Side-chain replacements in a minibinder against an FG-GAP repeat protein

The target is an FG-GAP repeat protein from Candidatus Jettenia, possibly a single domain of it.

Target sequence: MKLSGIPQVIIKDNTTEVTIRKIKFFGPTYTPKALTTVPDVNSNGIPELAVLGVDKEGNVIVQRRDASNPQLEMNITFFDSNFRPEGITSMQDIDGNGIPEIAVLAIRKSDGVAQVRIRDAVTRVLLKSINYPRN

Starting binder sequence: MLRRLRRRRRRLREALERAGVRIPIFVDLQLMRDKDGRFYLAFLLPPDYPFTPENEAELDRIARIIRRDPDRYEEEDQ

This is the structural model for those sequences.
């Protein structure tokens, strides 16, 4: 039995079912939670991958990698350990720089309040923070 | 926004359950297209994912279901 020992994304050609990529994300102490794609910003037509995970200290971190050149990586901290991550998506470029944004949903552990933070995928700048009341 | 962040995995999970796929061993899944329109599936796997023939066959089975499923979570028009 063979284990990866680290989080991975495998990419399969949906027609042939052949695994064409195996891309490692984070390290052995990170817990992966969700995956999204980010529209390709380098003009090669292949979407980038963004993996939402939690490090051993509980920080909520997104790692972005180019699917064509996976050694190009960027880590973006979205929340501290007071939150647990629930979801990730990319969204339309709202700051006008031609680069998509990444939105992460997390739940504050102390009171269950949901929060979405939106950051630019390249500059990492926090663009918006939205709280949702508990139901 | 909140609805968008939550809803995608629900439809995929329901479609897989209807097709008889038991609880999936991957963390998450995304359908991708390249610039030529070719489809790819990206499976997010945890560090303790066992690369056994049974698990590999299950990922291949899931890929076939998605290829044929008219309720694709991103493309309802298939």
């Amino acid at each position: 039995m063979k284990l990866s020992g680290i989080p991975q994304v495998i990419i399969k050609d949906n027609t042939t079912e052949v695994t064409i990529r195996k891309i490692k994300f984070f390290g052995p102490t990170y817990t992966p939670k969700a995956l999204t794609t980010v529209p390709d910003v380098n003009s090669n037509g292949i979407p980038e991958l963004a993996v939402l995970g939690v490090d051993k200290e509980g920080n909520v971190i997104v790692q972005r990698r180019d699917a064509s050149n996976p050694q190009l990586e960027m880590n973006i901290t979205f929340f501290d350990s007071n939150f647990r991550p629930e979801g990730i998506t990319s969204m339309q470029d709202i700051d006008g720089n031609g680069i998509p944004e990444i939105a992460v949903l997390a739940i504050r552990k102390s009171d269950g309040v949901a929060q979405v933070r939106i950051r630019d995928a390249v500059t990492r700048v926090l663009l918006k923070s939205i709280n949702y009341p508990r139901n | 926004m909140l609805r968008r962040l939550r809803r995608r995995r629900r439809r995929l999970r329901e479609a897989l359950e209807r097709a008889g796929v038991r609880i999936p061993i991957f963390v998450d899944l995304q359908l991708m297209r390249d610039k030529d329109g070719r489809f790819y599936l990206a499976f997010l796997l945890p560090p303790d994912y066992p690369f056994t023939p049974e698990n590999e066959a299950e990922l291949d089975r899931i890929a076939r279901i998605i290829r044929r499923d008219p309720d694709r979570y991103e493309e309802e028009d298939q």

All structures, and all judgments of whether binding rises, falls or holds, are computed rather than measured.

The first mutant is p.Gln30Asp/p.Ala63Val. Binder Gln30, in strand 1, rests against target Leu35, and Ala63, in helix 3, grazes target Asn14. According to the structural model, the pair increases binding, and it becomes the running best. Asp30 adds hydrogen bonds to target Thr37, including its backbone, while Val63 reaches target Lys12, Asn14 and Glu17. Either the polar anchor or the fuller packing could be responsible.

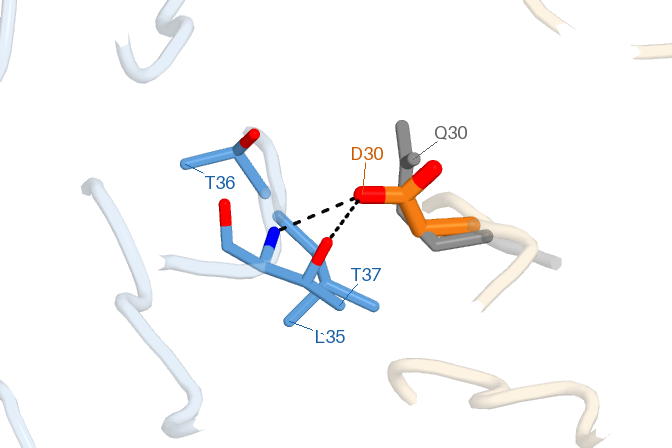
The p.Gln30Asp site beside target Leu35, Thr36 and Thr37, with the old side chain gray, the new one orange and target residues blue. These views use one predicted model apiece and draw its polar contacts as dashes; the description keeps to bonds found in a majority of the models.

In p.Met1Leu/p.Pro47His/p.Arg64Asn, binder Met1 starts against target Met91 and Val116, loop residue Pro47 against target Gly5, Ile6, Pro7 and Pro32, and Arg64 in a salt bridge with target Glu17. Predicted affinity comes out behind the running best. Leu1 keeps its partners, but His47 loses Ile6 and Pro32, and Asn64 offers only a hydrogen bond. Poorer loop packing and the missing charge are both plausible costs.

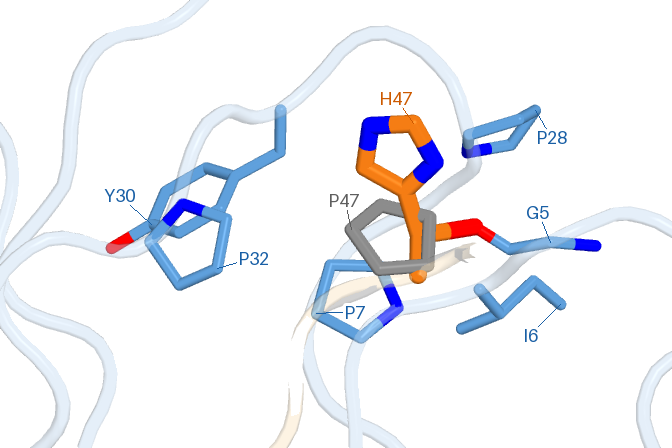
The p.Pro47His site with target Gly5, Ile6, Pro7 and Pro32.

The mutant p.Leu5Phe/p.Phe39Tyr/p.Leu59Met alters binder Leu5, which lies on target Gly87, Ile88, Thr89, Leu105 and Val116; Phe39, backbone-paired with target Asn14; and Leu59, against target Lys12. It is predicted to be a stronger binder and is carried forward. Tyr39 and Met59 preserve their contacts, while Phe5 trades Val116 for Ala103. A broad ring may suit this largely nonpolar patch, although its contribution is not isolated.

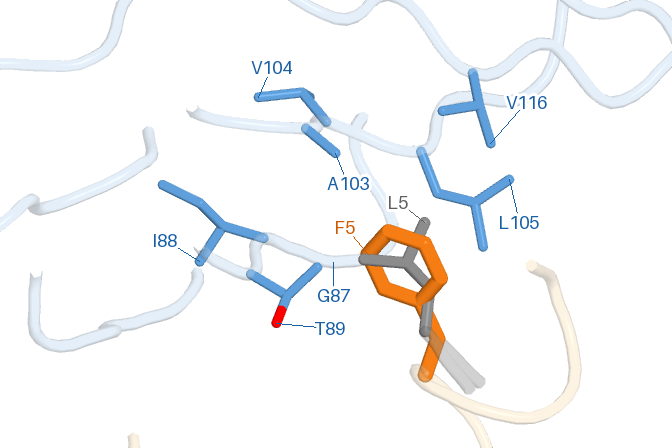
The p.Leu5Phe site with target Gly87, Ile88, Thr89, Ala103 and Leu105.

With p.Phe5Leu/p.Leu44Ile/p.Glu56Pro, the replacements fall on that ring, on binder Leu44, which sits in strand 2 against target Pro32, Ala34, Leu35 and Val51, and on Glu56, which skims target Lys12. The modelled binder plausibly binds much worse. Leu5 holds only target Ile88 and Thr89, Ile44 leaves Ala34 and meets Pro7, Gln8 and Val9, and Pro56 has no lasting contact. Altered packing may contribute, as may a proline within helix 3.

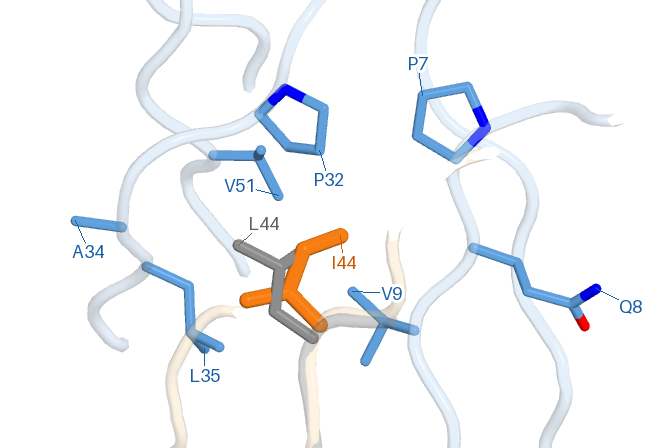
The p.Leu44Ile site with target Val9, Pro32, Ala34, Leu35 and Val51.

The pair p.Arg9His/p.Lys35Ala concerns two binder loop residues: Arg9 hydrogen-bonds to the backbone of target Glu86, and Lys35 brushes target Ser43 and Asn44. The model indicates decreased binding. His9 makes no persistent contact, and Ala35 only approaches target Gly45. Histidine probably lacks the reach for arginine's hydrogen bond.

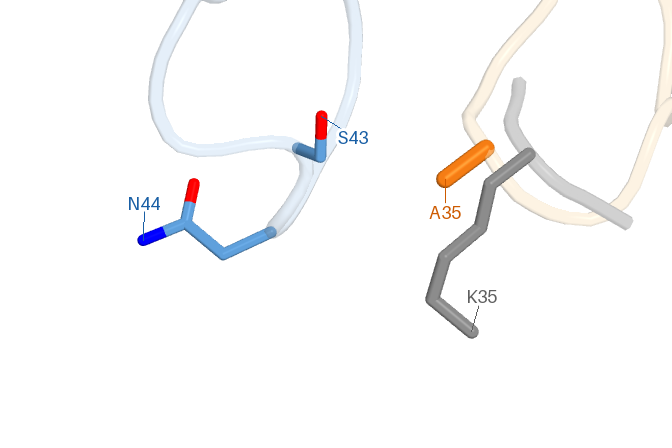
The p.Lys35Ala site near target Ser43 and Asn44.

In p.Met1Asn/p.Leu44Ala/p.Leu45Ser, binder Met1 and Leu44 begin on their hydrophobic patches, while Leu45 pairs its backbone with target Gln8 and leans on Gln8 and Ile10. Computed affinity falls far behind the running best. Asn1 merely grazes target Tyr132, Ala44 retains only Leu35, and Ser45 hydrogen-bonds to Gln8 but leaves Ile10. The likely cost is lost nonpolar packing, which strand pairing does not make up.

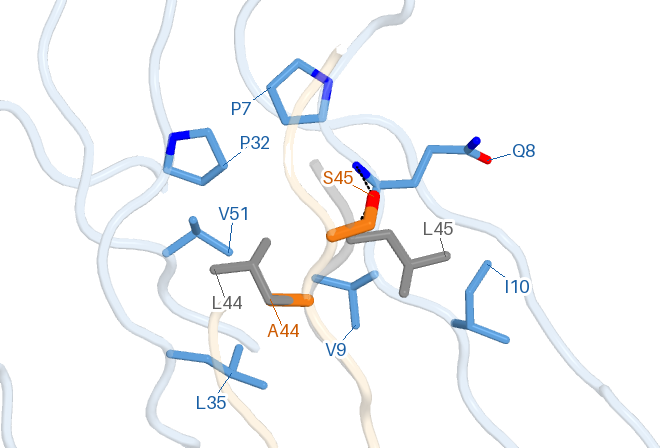
The p.Leu44Ala/p.Leu45Ser sites with target Gln8, Ile10, Pro32, Leu35 and Val51.

The mutant p.Arg9Leu/p.Pro47Gly/p.Val63Leu changes binder Arg9, bonded to target Glu86; Pro47, against the target's Gly5 to Pro7 loop and Pro32; and Val63, on target Lys12, Asn14 and Glu17. It is expected to be a weaker binder. Leu63 keeps its neighbours, but Leu9 has no stable partner and Gly47 makes only a backbone hydrogen bond to target Gln8. Glycine removes the ring's packing and may also loosen the loop.

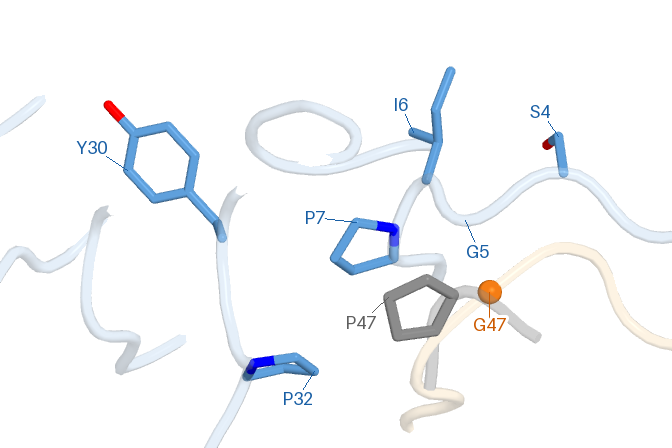
The p.Pro47Gly site with target Gly5, Ile6, Pro7 and Pro32.

For p.Leu2Val/p.Arg33Phe/p.Phe43Leu, binder Leu2 initially touches target Leu105 and Tyr132, Arg33 lies at the edge of target Pro47, and Phe43 is backbone-paired with target Ile10. With these replacements, modelled binding is much worse. All three positions keep their partners, so their contacts do not explain the drop. Elsewhere, binder Arg8 loses its hydrogen bond to the backbone of target Leu35.

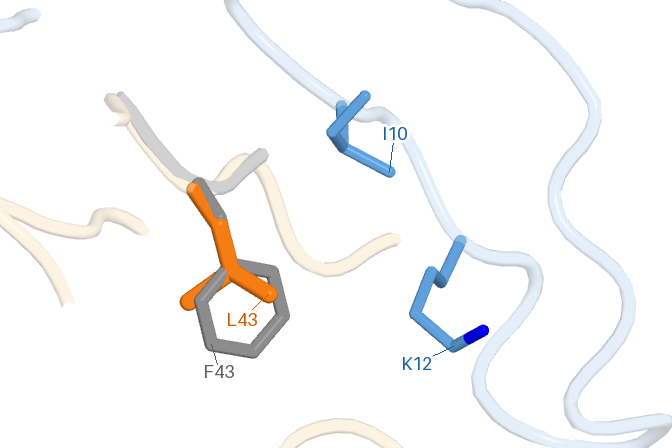
The p.Phe43Leu site with target Ile10 and Lys12.

The pair p.Ala42Gly/p.Leu45Glu lies in binder strand 2, where Ala42 lightly contacts target Val9, Ile10, Ile11, Leu35 and Leu49, and Leu45 rests on target Gln8 and Ile10. According to the model, binding decreases sharply. The complex cannot be placed reliably, so new contacts are unknown. Glycine may destabilize the strand, and glutamate would bring a charge beside nonpolar Ile10.

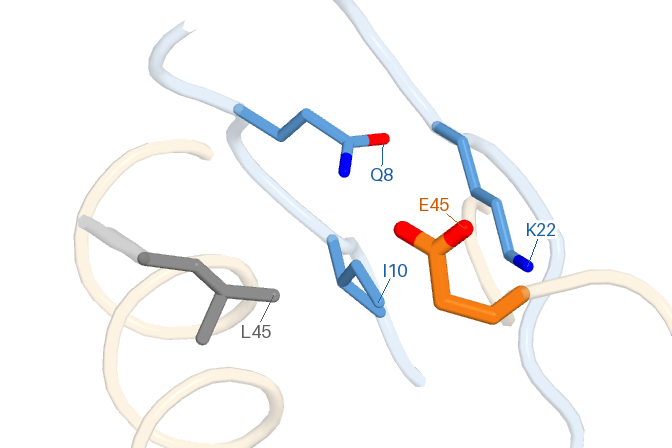
The p.Leu45Glu variant laid onto the earlier design's pose, with target Gln8, Ile10 and Lys22.

In p.Leu12Met/p.Ile23Leu/p.Leu29Ile/p.Ile62Val, binder Leu29 skims target Leu35, and the other three residues have no consistent target contact. Predicted affinity comes out ahead, making this the running best. None of the new side chains holds a contact, although binder Phe5 gains target Val104, Leu44 gains Val9, and Arg67 settles against Glu17. Any benefit is probably indirect, perhaps through the binder's own packing.

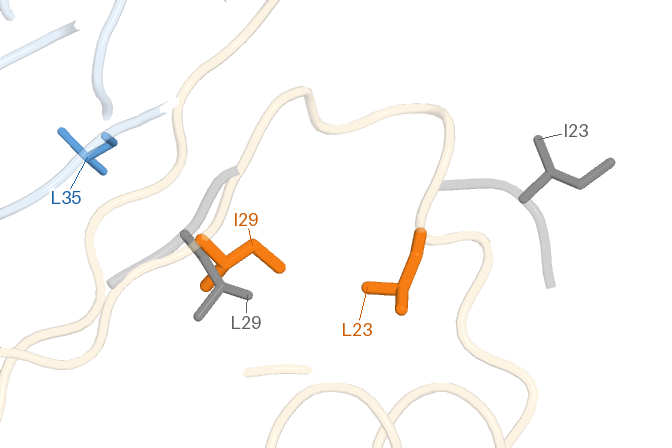
The p.Leu29Ile/p.Ile23Leu sites, shown with target Leu35.

The mutant p.Phe5Ala/p.Asp28Ser/p.Leu44Met/p.Met59Leu replaces binder Phe5 and Leu44 on their nonpolar patches, Asp28 against target Ala34 and Leu35, and Met59 against target Ile10 and Lys12. It is predicted to be a far weaker binder. Ala5 touches only target Thr89, and binder Leu2 loses target Leu105 and Tyr132, suggesting that helix 1 shifts without the ring. Ser28 keeps the hydrogen bond to Leu35 but not the packing, Met44 leaves Ala34, and Leu59 leaves Ile10.

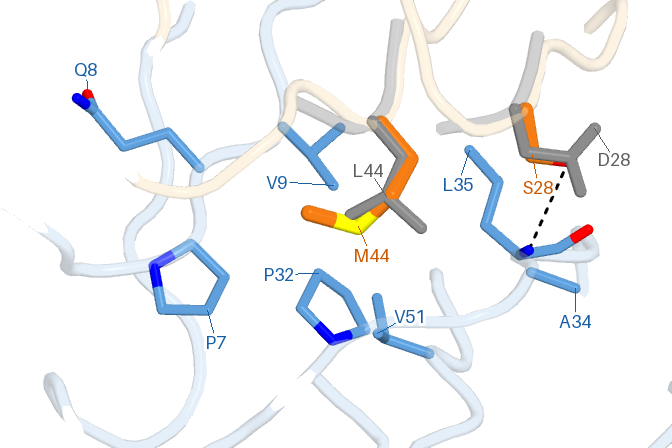
The p.Leu44Met/p.Asp28Ser sites with target Val9, Pro32, Ala34, Leu35 and Val51.

The pair p.Asp28Glu/p.Leu44His alters binder Asp28, hydrogen-bonded to the backbone of target Leu35, and Leu44, which shares target Ala34 and Leu35 with it. The modelled binder plausibly binds much worse. Glu28 loses the bond, His44 keeps only Leu35, and binder Arg8 lets go of target Leu35 and Thr36. The site seems poorly suited to a longer acid, a polar ring, or both.

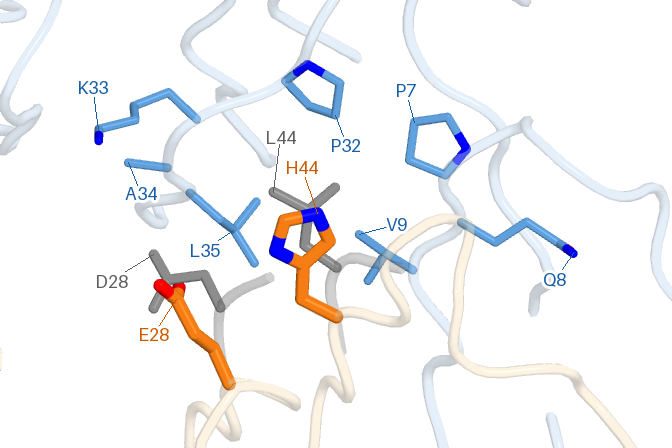
The p.Leu44His/p.Asp28Glu sites with target Val9, Pro32, Ala34 and Leu35.

In p.Phe43Leu/p.Ile66Leu/p.Arg67His, binder Phe43 starts beside target Ile10 and Lys12, Ile66 grazes target Asn14, and Arg67 contacts target Asn14 and Thr15 while forming a salt bridge with Glu17. The model points to decreased binding. Leu43 preserves the strand pairing, the backbone of Leu66 bonds to Asn14, and His67 bonds to the backbones of Asn14 and Thr15. The salt bridge is gone, and these neutral bonds may not compensate.

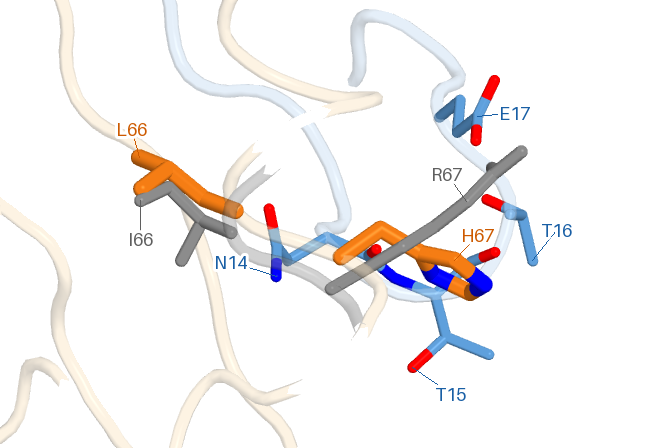
The p.Arg67His/p.Ile66Leu sites with target Asn14, Thr15 and Glu17.

The pair p.Leu41Val/p.Phe43Tyr changes binder residues whose backbones pair with target Lys12 and Ile10, respectively. Computed affinity comes out about even, and the running best is retained. Both pairings persist, Val41 still touches target Asn14, and Tyr43 lies against Ile10 and Lys12. Conservative replacements probably pass here because much of the contact is through the main chain.

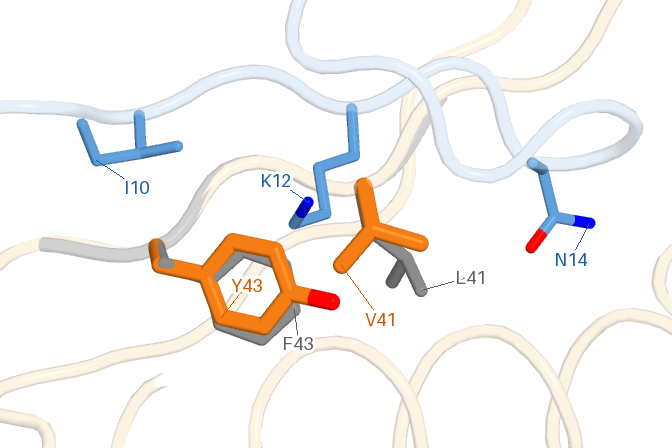
The p.Phe43Tyr/p.Leu41Val sites with target Ile10, Lys12 and Asn14.

The mutant p.Leu2Val/p.Leu45Asn/p.Arg64His/p.Arg67Leu involves binder Leu2, on target Leu105 and Tyr132; Leu45, on target Ile10; and both arginines that bridge to target Glu17. It is expected to be a much weaker binder. Val2 keeps its partners, but Asn45 leaves Ile10, His64 disengages, and Leu67 touches only target Asp13 and Asn14. Losing both salt bridges along with a hydrophobic contact is a likely explanation.

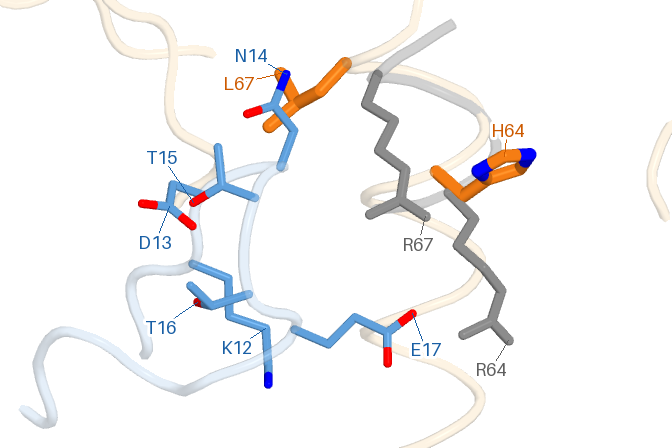
The p.Arg67Leu/p.Arg64His sites with target Asp13, Asn14, Thr15 and Glu17.

For p.Leu45Met/p.Tyr49Phe, binder Leu45 begins paired with target Gln8 and resting on Ile10, while loop residue Tyr49 has no regular target contact. Modelled binding is plausibly worse. Met45 keeps both partners and Phe49 remains uninvolved, so these contacts offer little explanation. Small shifts may matter, since binder Leu44 loses target Val9 and Met59 loses Ile10.

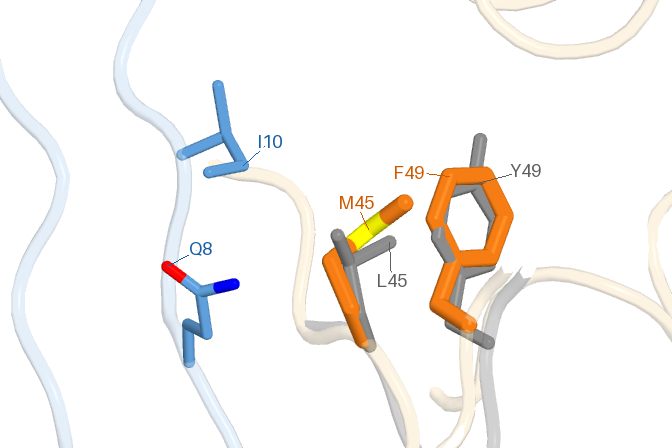
The p.Leu45Met/p.Tyr49Phe sites, shown with target Gln8 and Ile10.

In p.Met32Gln/p.Tyr39Lys/p.Leu44Val/p.Ile66Met, binder Met32 lies on target Ile11, Thr37 and Pro47, Tyr39 and Ile66 adjoin target Asn14, and Leu44 occupies its hydrophobic site. According to the model, binding decreases greatly. Lys39 and Met66 keep their contacts, but Gln32 retains only Thr37, now with a hydrogen bond, and Val44 reaches only target Pro32 and Leu35. Thinner nonpolar packing at both positions probably contributes.

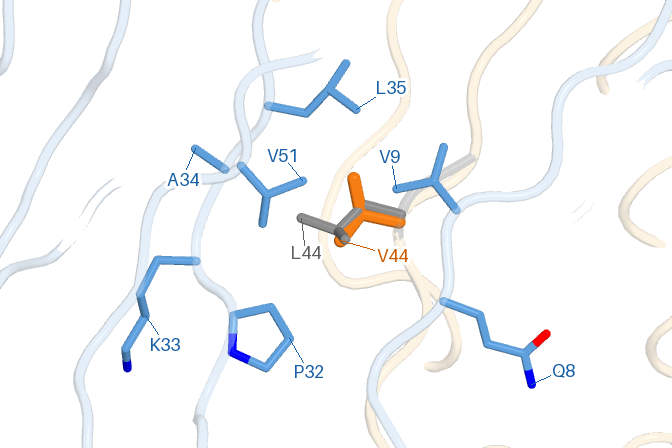
The p.Leu44Val site with target Val9, Pro32, Ala34, Leu35 and Val51.

The mutant p.Leu2Lys/p.Pro47Ala/p.Arg67Tyr alters binder Leu2, on target Leu105 and Tyr132; Pro47, on target Gly5 to Pro7 and Pro32; and Arg67, bridged to target Glu17. Predicted affinity comes out behind the running best. Lys2 keeps its neighbours, Ala47 bonds through its backbone to target Ser4 and Gly5 but loses Pro32, and Tyr67 gives up the salt bridge. The added backbone bonds apparently do not offset these losses.

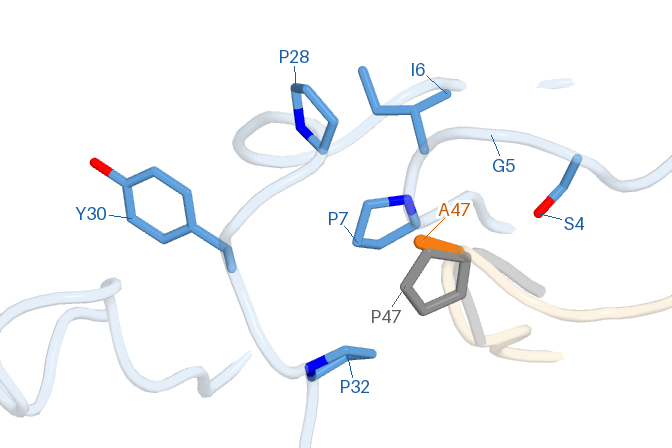
The p.Pro47Ala site with target Ser4, Gly5, Ile6, Pro7 and Pro32.

The best design overall combines p.Gln30Asp/p.Ala63Val, p.Leu5Phe/p.Phe39Tyr/p.Leu59Met and p.Leu12Met/p.Ile23Leu/p.Leu29Ile/p.Ile62Val. It is predicted to bind far better than the starting design, with a confidently modelled interface.

Final binder sequence: MLRRFRRRRRRMREALERAGVRLPIFVDIDLMRDKDGRYYLAFLLPPDYPFTPENEAEMDRVVRIIRRDPDRYEEEDQ

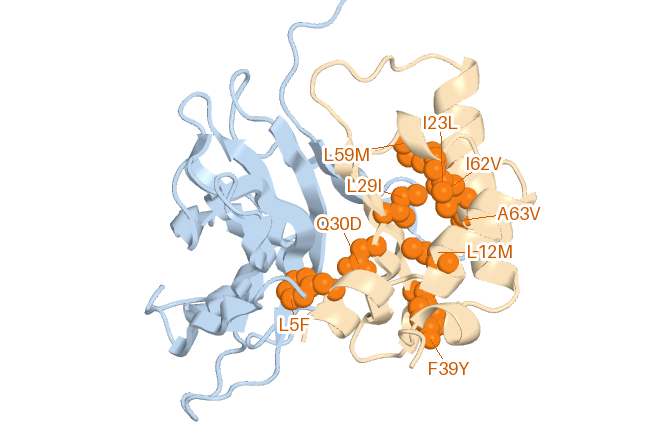
The whole final complex, with the target pale blue, the binder pale orange and side chains that differ from the start as orange spheres.

The predictions favor a binder whose strand 2 pairs, through residues 39, 41, 43 and 45, with the target backbone from Gln8 to Asn14. Nonpolar side chains flank this pairing: binder Leu44 against target Val9, Pro32, Ala34, Leu35 and Val51, Leu45 on target Ile10, Met32 near target Ile11, and Pro47 against the target's Gly5 to Pro7 loop. In helix 1, they favor a large ring at position 5, over target Gly87 to Thr89 and Ala103 to Leu105, with leucine at position 2. The preferred polar anchors are short acids at binder positions 28 and 30, bonded to the backbones of target Leu35 and Thr37, and arginines at 64 and 67 facing target Glu17, with Val63 packed alongside.

Because replacements always come in groups, individual preferences remain inferences. Valine at binder position 41 and tyrosine at 43 appear tolerated together. The predictions disfavor shrinking Phe5, placing polar residues at 45, replacing Pro47 or Arg9, and removing the positive charges near target Glu17. Above all, they favor keeping binder Leu44, since every mutant that replaces it, even with another hydrophobic residue, is predicted to bind far worse.